Design review of a helical minibinder against a Halorientalis DNA-binding protein

The starting design is a 65-residue minibinder that lays its first and third helices against a DNA-binding protein from Halorientalis. The target sequence may be just one domain of that protein.

Target: MGTIVEAQVPASEFALGDTVASVPDVSFEPVRTVSAGTERPLPFLWAAAPEFDRLDEALRADESTADVHRLVRDGNHVLYAVRWQSRVRALVQLVAVEDGTLLDARLHDDTWKLRVLFPEKAAMSSFYDTCRNYGLDIDVNRVNGLESVVRHGGTRLSPEQYEALSEALEADYYGVPRGSTLVELSDRLDVSHQAVSERLRRAHQSLIESSLHDGLTPDEPHP

Starting binder: SLAEYKRELREVLAGIVEAADNPDSPLFAARVQELKEMLASMRRRWNSPALDFVQDIIEDLDAQN

Backbone model:
């Protein structure tokens, strides 16, 4: 069964380490409609930065880039075409060797957040072991089954958050007037009142954030 | 075997990362040549589009220096 892994790696260990060290408050996200192939990984990136003259210079000087072209500016964002040096290309190929597919890679706060699809849980374990064997500092944050991701429209809900939200909808908790209370939900879920409240708040945050960032615009990075 | 292919490809890719991390090493050229020879050995035994891509990566690594 397919699995999506969310992981973090420092920019200094993957890509653009020199850039984020020299340009404050810069972030990057990929063009969402471009497949993350292994032959030319992350070929187009939206950048958000306080100024772009310094950014152009930093990107071209960065040891992880082989070629950088500014394509277009759209408000507070600039689209770059990037060709990566061999180290980055080889790292992305290591994901493919372990049967992973890099779906998304976002750079924020000097850390890349990666989303990788593995066809089997064993492939994910092999990938993690490979990273450890070669000293890559990868921190796995979340592991989601592919069916869960598809059912939730790509929303990053934990199973507990999804369950709480589903029960609340089923019990008409969000109705006006309400068809149930938080206490009634806590009884249905067999957890404390405080646990239900917390799960619902976290679920709401995830759904709101996902809904506000859904689409092709570059000005709202994923969390 | 598929397991042998993956193990050798992993070794080549890890070697590329290690060489790229040490571009000023006096051994850089020797490491790149070793990677080329490892890949050539693999290409004699397997026919895979991935090996063409890795060849390009090694050639670009060589051209960096």
């Amino acid at each position: 069964m397919g699995t999506i892994v969310e992981a973090q790696v420092p920019a200094s260990e993957f890509a653009l380490g020199d850039t984020v060290a020299s340009v404050p408050d810069v972030s990057f996200e990929p063009v969402r409609t471009v497949s993350a192939g292994t032959e030319r990984p992350l070929p187009f990136l939206w950048a958000a930065a306080p100024e772009f003259d310094r950014l152009d210079e930093a990107l071209r000087a960065d040891e992880s880039t082989a070629d950088v072209h500014r394509l277009v500016r759209d408000g507070n964002h600039v689209l770059y075409a990037v060709r990566w040096q061999s180290r980055v290309r080889a790292l992305v190929q290591l994901v493919a060797v372990e049967d992973g597919t890099l779906l998304d890679a976002r750079l924020h706060d000097d850390t890349w957040k990666l989303r990788v699809l593995f066809p089997e849980k064993a492939a994910m374990s092999s990938f993690y072991d490979t990273c450890r064997n070669y000293g890559l500092d990868i921190d796995v944050n979340r592991v989601n089954g592919l069916e869960s991701v598809v059912r939730h429209g790509g929303t990053r809900l934990s199973p507990e958050q999804y369950e709480a939200l589903s029960e609340a909808l089923e019990a008409d908790y969000y109705g006006v007037p309400r068809g149930s209370t938080l206490v009634e939900l806590s009884d249905r879920l067999d957890v404390s009142h405080q646990a239900v409240s917390e799960r619902l708040r976290r679920a709401h945050q995830s759904l709101i954030e996902s809904s506000l960032h859904d689409g092709l615009t570059p000005d709202e990075p994923h969390p | 075997s598929l397991a042998e292919y993956k193990r050798e490809l992993r070794e080549v890719l890890a070697g590329i990362v290690e060489a790229a991390d040490n571009p000023d090493s006096p051994l850089f050229a020797a490491r790149v040549q070793e990677l080329k020879e490892m890949l050539a050995s693999m290409r004699r035994r397997w026919n895979s589009p991935a090996l063409d891509f890795v060849q390009d990566i090694i050639e670009d690594l060589d051209a960096q220096n």

Binder helix 1 runs along the target helix spanning S86 to E98, with L9, L13, I16, V17 and A20 providing nonpolar contacts and A14 facing target Y134 on another helix. Binder K6, R10 and D21 form salt bridges with target D99, E98 and R87, respectively. On helix 3, binder I57 and L61 meet target S86, and D60 pairs with target R83 and R89, while binder F53 and Q64 touch target loops at E39 and Q85.

All structures and mutation effects described here come from computer prediction, not measurement. Each round makes one mutation in the baseline, the best design up to that point.

Round 1. A14I scores above the starting design. On helix 1, alanine touches only target Y134, whereas isoleucine also reaches L94, probably filling nonpolar space that a methyl group leaves open. Elsewhere, binder K6 gains contact with target V97 and binder E18 with Y134, while the salt bridge from binder D60 to target R83 drops out. I14 joins the baseline.

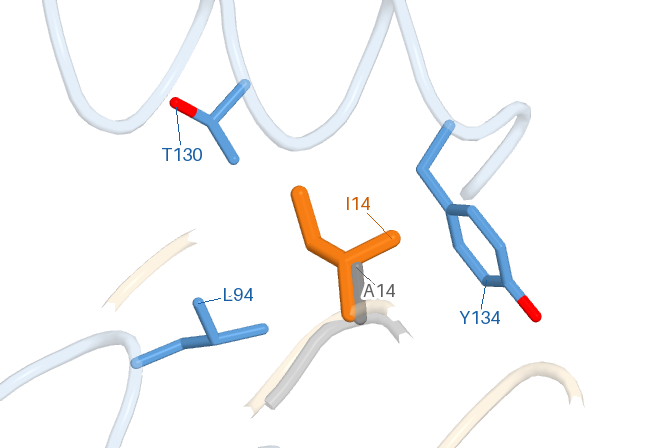
A14I beside target L94, T130 and Y134, with the old side chain in gray, the new one in orange and target residues in blue. These views use one predicted model apiece and draw its polar contacts as dashes; the description keeps to bonds found in a majority of the models.

Round 2. P23L is computed to be favorable. The position lies in the loop after helix 1, and neither proline nor leucine makes a persistent contact with the target. Removing proline's backbone constraint might let the loop settle differently, but the contacts do not explain the gain. The baseline now carries I14 and L23.

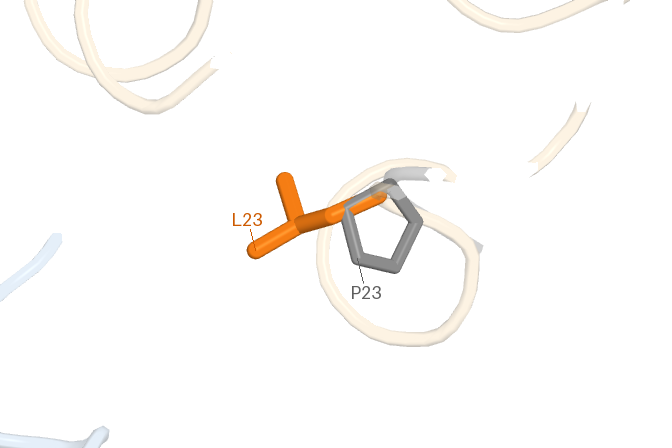
P23L, with no target residue near enough to be drawn.

Round 3. I16M scores far below the baseline. Isoleucine on helix 1 rests against target S86 and A90, and with methionine the complex can no longer be modelled reliably. Both side chains are hydrophobic, so the likely issue is shape: a long, flexible chain may be a poor substitute for a compact, branched one against such small target residues. I16 stays.

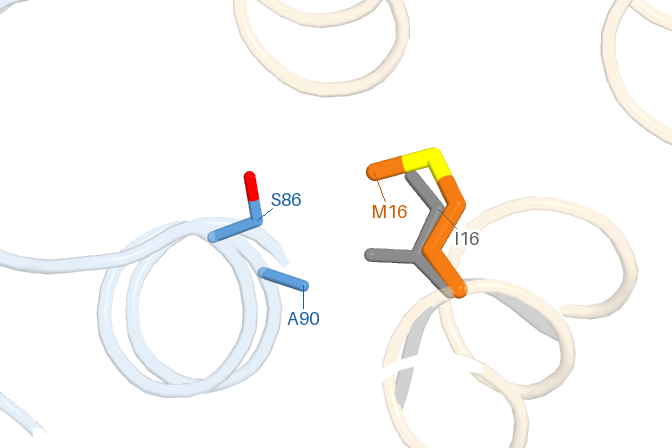
I16M overlaid on the baseline pose, near target S86 and A90.

Round 4. Q64T is expected to hurt considerably. In the current baseline, this glutamine at the end of helix 3 lies against target Q85 and hydrogen-bonds to both the backbone and side chain of S86. The threonine variant has no dependable placement on the target. Threonine can also hydrogen-bond, but it is probably too short to replace the glutamine amide, and the mutation is dropped.

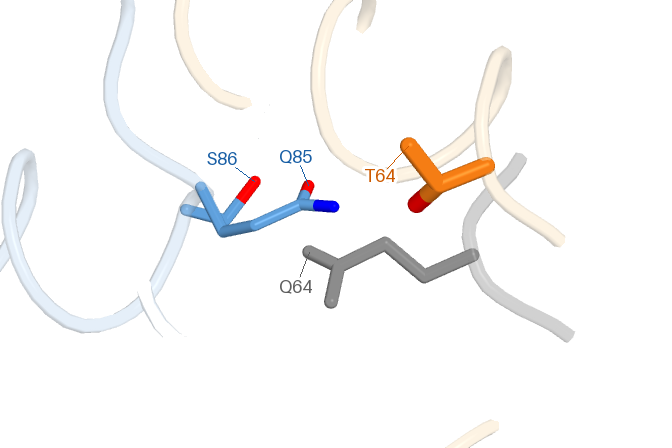
Q64T superimposed on the baseline pose, with target Q85 and S86.

Round 5. L13E is computed to be strongly unfavorable. Leucine sits in the middle of helix 1, nestled among target A90, Q93, L94 and V97, and glutamate leaves the binding arrangement uncertain. A carboxylate in this mostly nonpolar patch would have to shed water with no positive partner to compensate, a plausible cause of the loss. The baseline keeps leucine.

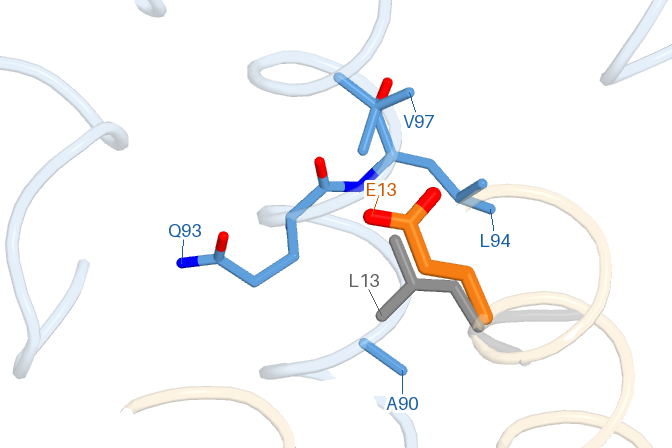
L13E placed on the baseline pose, among target A90, Q93, L94 and V97.

Round 6. I57D falls far below the baseline. On helix 3, isoleucine packs against target S86 and R89 while its backbone hydrogen-bonds to S86. Aspartate might seem a natural partner for that arginine, yet no convincing complex emerges. The position appears to need nonpolar packing more than an added charge, and I57 is retained.

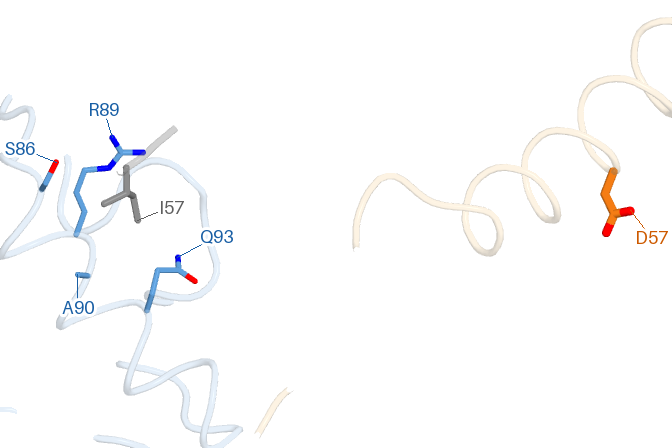
I57D laid onto the baseline pose, with target S86, R89, A90 and Q93.

Round 7. I57L also scores far below the baseline. Leucine preserves the backbone hydrogen bond and the packing on target S86 and R89, and even adds A90. Around it, however, binder L13 loses target V97, I16 loses S86, and Q64 loses its hydrogen bond to the S86 backbone. Moving the side chain's branch point seems to unsettle both helices, which suggests that hydrophobicity alone is not enough here. Isoleucine stays.

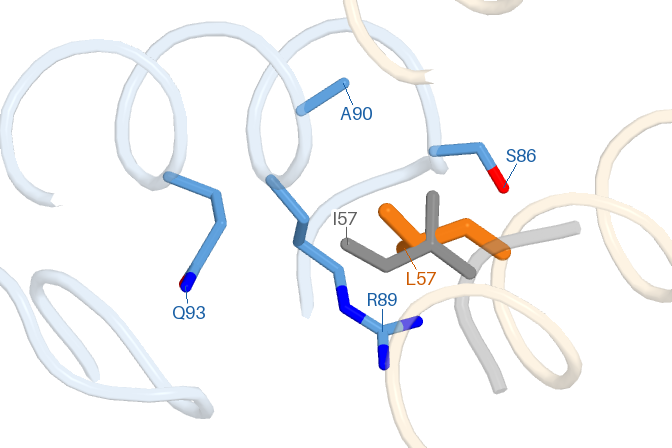
I57L alongside target S86, R89, A90 and Q93.

Round 8. L61H is expected to hurt badly. Leucine, one turn further along helix 3, covers target S86 and hydrogen-bonds to it through the binder backbone. Histidine replaces these contacts with a side-chain hydrogen bond. Binder Q64 gains a hydrogen bond to target Q85 but loses its bond to the S86 backbone, and the backbone of binder I57 lets go of S86. The new polar contacts apparently cannot make up for the disturbed fit around this serine, so L61 remains.

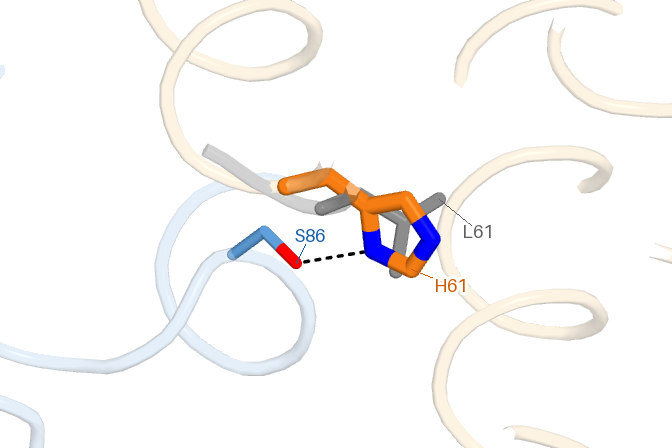
L61H next to target S86.

Round 9. L13F scores below the baseline, a smaller setback than glutamate at this position. Phenylalanine touches target A90, Q93, L94 and V97 just as leucine does, and binder D60 regains its salt bridge with target R83. Nothing in these contacts accounts for the decline, although a rigid ring may fit the patch less comfortably. The mutation is not kept.

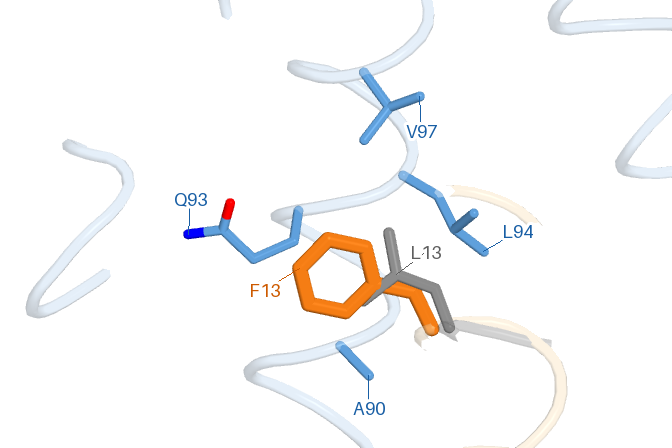
L13F among target A90, Q93, L94 and V97.

Round 10. D60N is computed to be highly unfavorable. The aspartate on helix 3 forms a salt bridge with target R89, and with asparagine the binder's position becomes unreliable. Because the two side chains are nearly the same size and shape, the missing negative charge is the likeliest cause. D60 stays in the baseline.

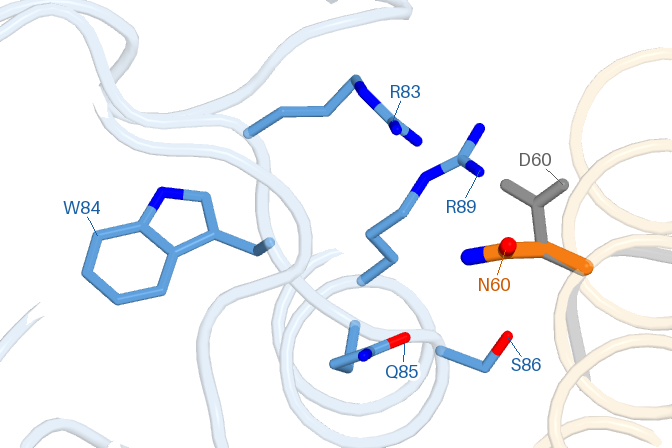
D60N overlaid on the baseline pose, near target R83, S86 and R89.

Round 11. I57F is expected to do substantial harm. Isoleucine's packing against target S86 and R89 gives way to a model with no trustworthy binding arrangement. The ring may be too bulky for the space. With aspartate and leucine also scoring poorly, the position seems to depend on isoleucine's particular shape, and it is left unchanged.

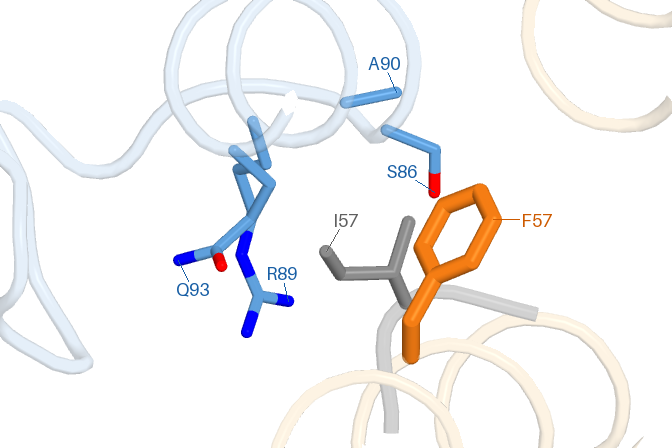
I57F superimposed on the baseline pose, with target S86, R89, A90 and Q93.

Round 12. A20P lands far below the baseline. Alanine, near the end of helix 1, touches target R87, whereas proline has no lasting target contact. Neighboring binder D21 loses its packing and salt bridge with R87, and Q64 loses its bond to the target S86 backbone, although binder V17 picks up target A90. Proline lacks the backbone NH used in helical hydrogen bonding and probably distorts the turn that presents D21. Alanine is kept.

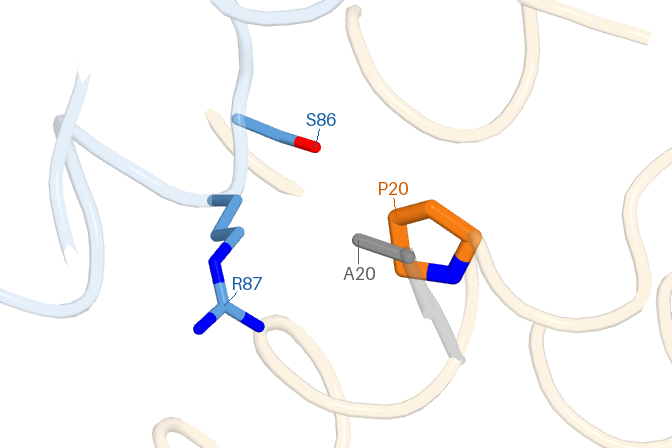
A20P beside target S86 and R87.

Round 13. L61I is computed to be very unfavorable. Isoleucine retains leucine's packing and backbone hydrogen bond with target S86, and the only contact lost is between binder I16 and that serine. This explains little of so large a drop. Branching closer to the backbone may subtly alter how the helices close around S86, and together with the histidine result it suggests a specific preference for leucine, which stays.

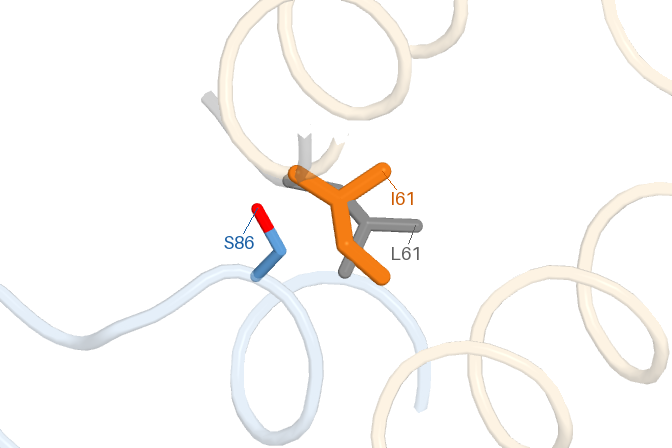
L61I next to target S86.

Round 14. D21Y scores far below the baseline. Aspartate at the end of helix 1 lies against target R87 and forms a salt bridge with it, while the tyrosine variant yields no reliable complex. An aromatic ring can stack on arginine, but this mutation removes the charge and adds bulk, and either could be responsible. D21 is retained.

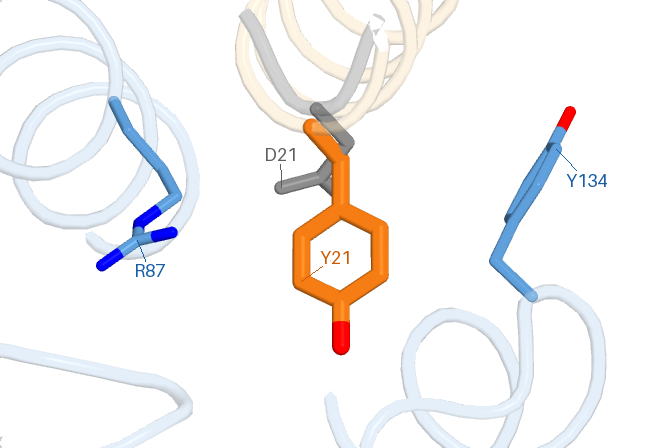
D21Y with target R87 and Y134.

Round 15. D60L is expected to hurt severely. Leucine cannot reproduce the aspartate's salt bridge to target R89, and the modelled placement is again uncertain. Polar and nonpolar neutral replacements now both score poorly, strengthening the inference that this arginine-rich spot needs a negative charge. The aspartate stays.

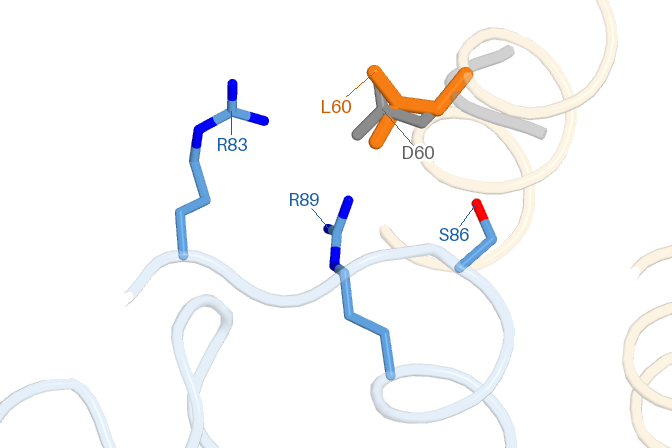
D60L placed on the baseline pose, near target R83, S86 and R89.

Round 16. D21N is computed to be strongly unfavorable. Asparagine keeps roughly the shape of aspartate but cannot form its salt bridge to target R87, and no well-defined complex results. Bulk is an unlikely explanation this time, so loss of charge is the simplest reading of both mutations at this position. The baseline is unchanged.

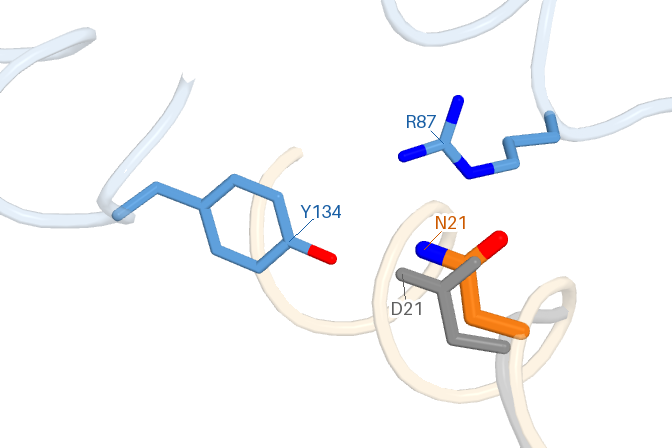
D21N laid onto the baseline pose, with target R87 and Y134.

Round 17. L13W comes in far below the baseline. Tryptophan still touches target A90, Q93 and L94 but loses V97, while binder V17 gains contact with A90. Since phenylalanine costs less, the patch appears to become less accommodating as the ring grows. Leucine, nonpolar and moderate in size, is kept.

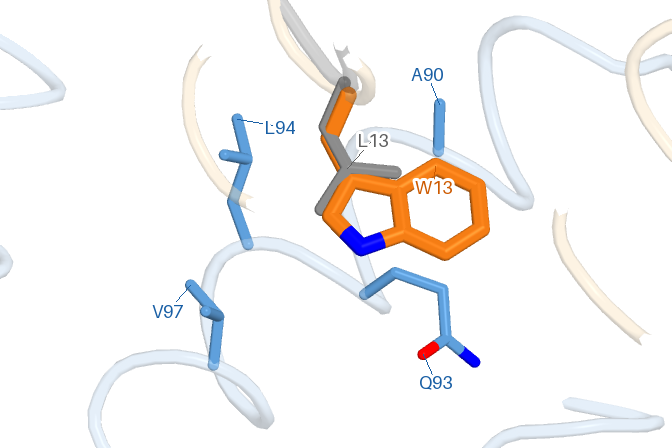
L13W among target A90, Q93, L94 and V97.

Round 18. F53I scores above the baseline. Phenylalanine on helix 3 touches target E39 in a loop, and isoleucine keeps that contact while adding Q93 on the target helix. The smaller, branched side chain may settle better between loop and helix, against the nonpolar stems of these polar residues. I53 is carried forward.

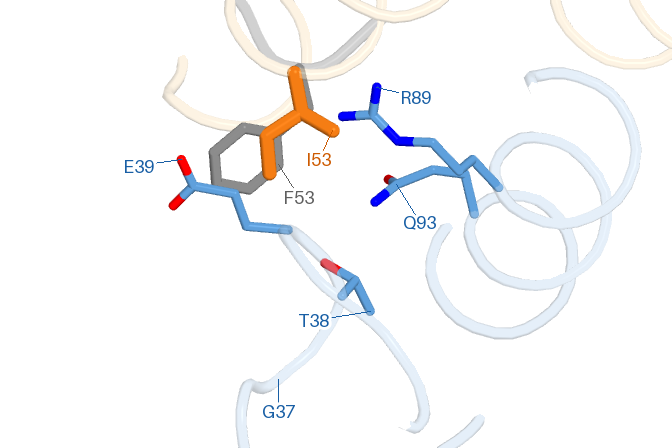
F53I near target T38, E39, R89 and Q93.

The best design combines A14I, P23L and F53I. It scores far above the start, and its interface is predicted with confidence.

Final binder: SLAEYKRELREVLIGIVEAADNLDSPLFAARVQELKEMLASMRRRWNSPALDIVQDIIEDLDAQN

In this model, binder I14 rests on target L94 and T130, while binder V17, E18 and D21 contact target Y134. Binder D60 pairs with both R83 and R89 of the target, and binder D56 also forms a salt bridge with R89.

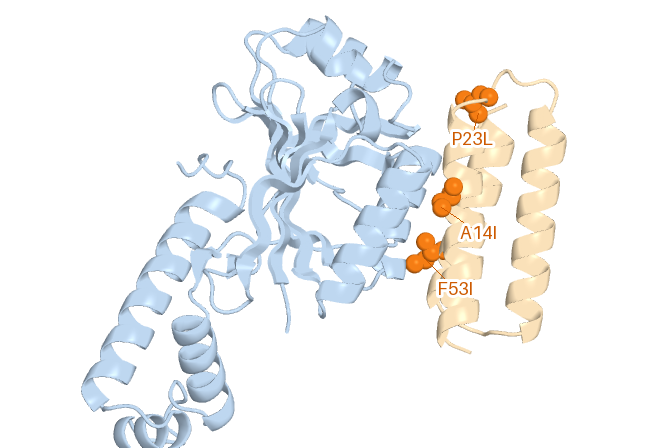
The whole final complex, with the target in pale blue, the binder in pale orange and side chains that differ from the start as orange spheres.

Against this target, the predictions favor a closely fitted aliphatic face bordered by acidic residues. Helix 1 does best with leucine at 13 in the target's A90, Q93, L94 and V97 patch, isoleucine at 14 toward L94, isoleucine at 16 against S86 and A90, and alanine over proline at 20. On helix 3, they favor isoleucine at 53 between target E39 and Q93, then isoleucine at 57, leucine at 61 and the long polar reach of glutamine at 64 around target S86. Aspartates at 21 and 60 are preferred opposite target R87 and R89. Leucine at loop position 23 is favored for reasons that remain unclear, and the contacts made by binder K6, L9, R10 and V17 persist but are untested by mutation.

The changes computed to hurt, and so best avoided, are neutralizing either of those aspartates, putting charge or aromatic rings at 13 or 57, shortening 64, and placing proline at 20. Even conservative hydrophobic swaps at 16, 57 and 61 are strongly disfavored, which suggests that exact side-chain shape matters especially around target S86.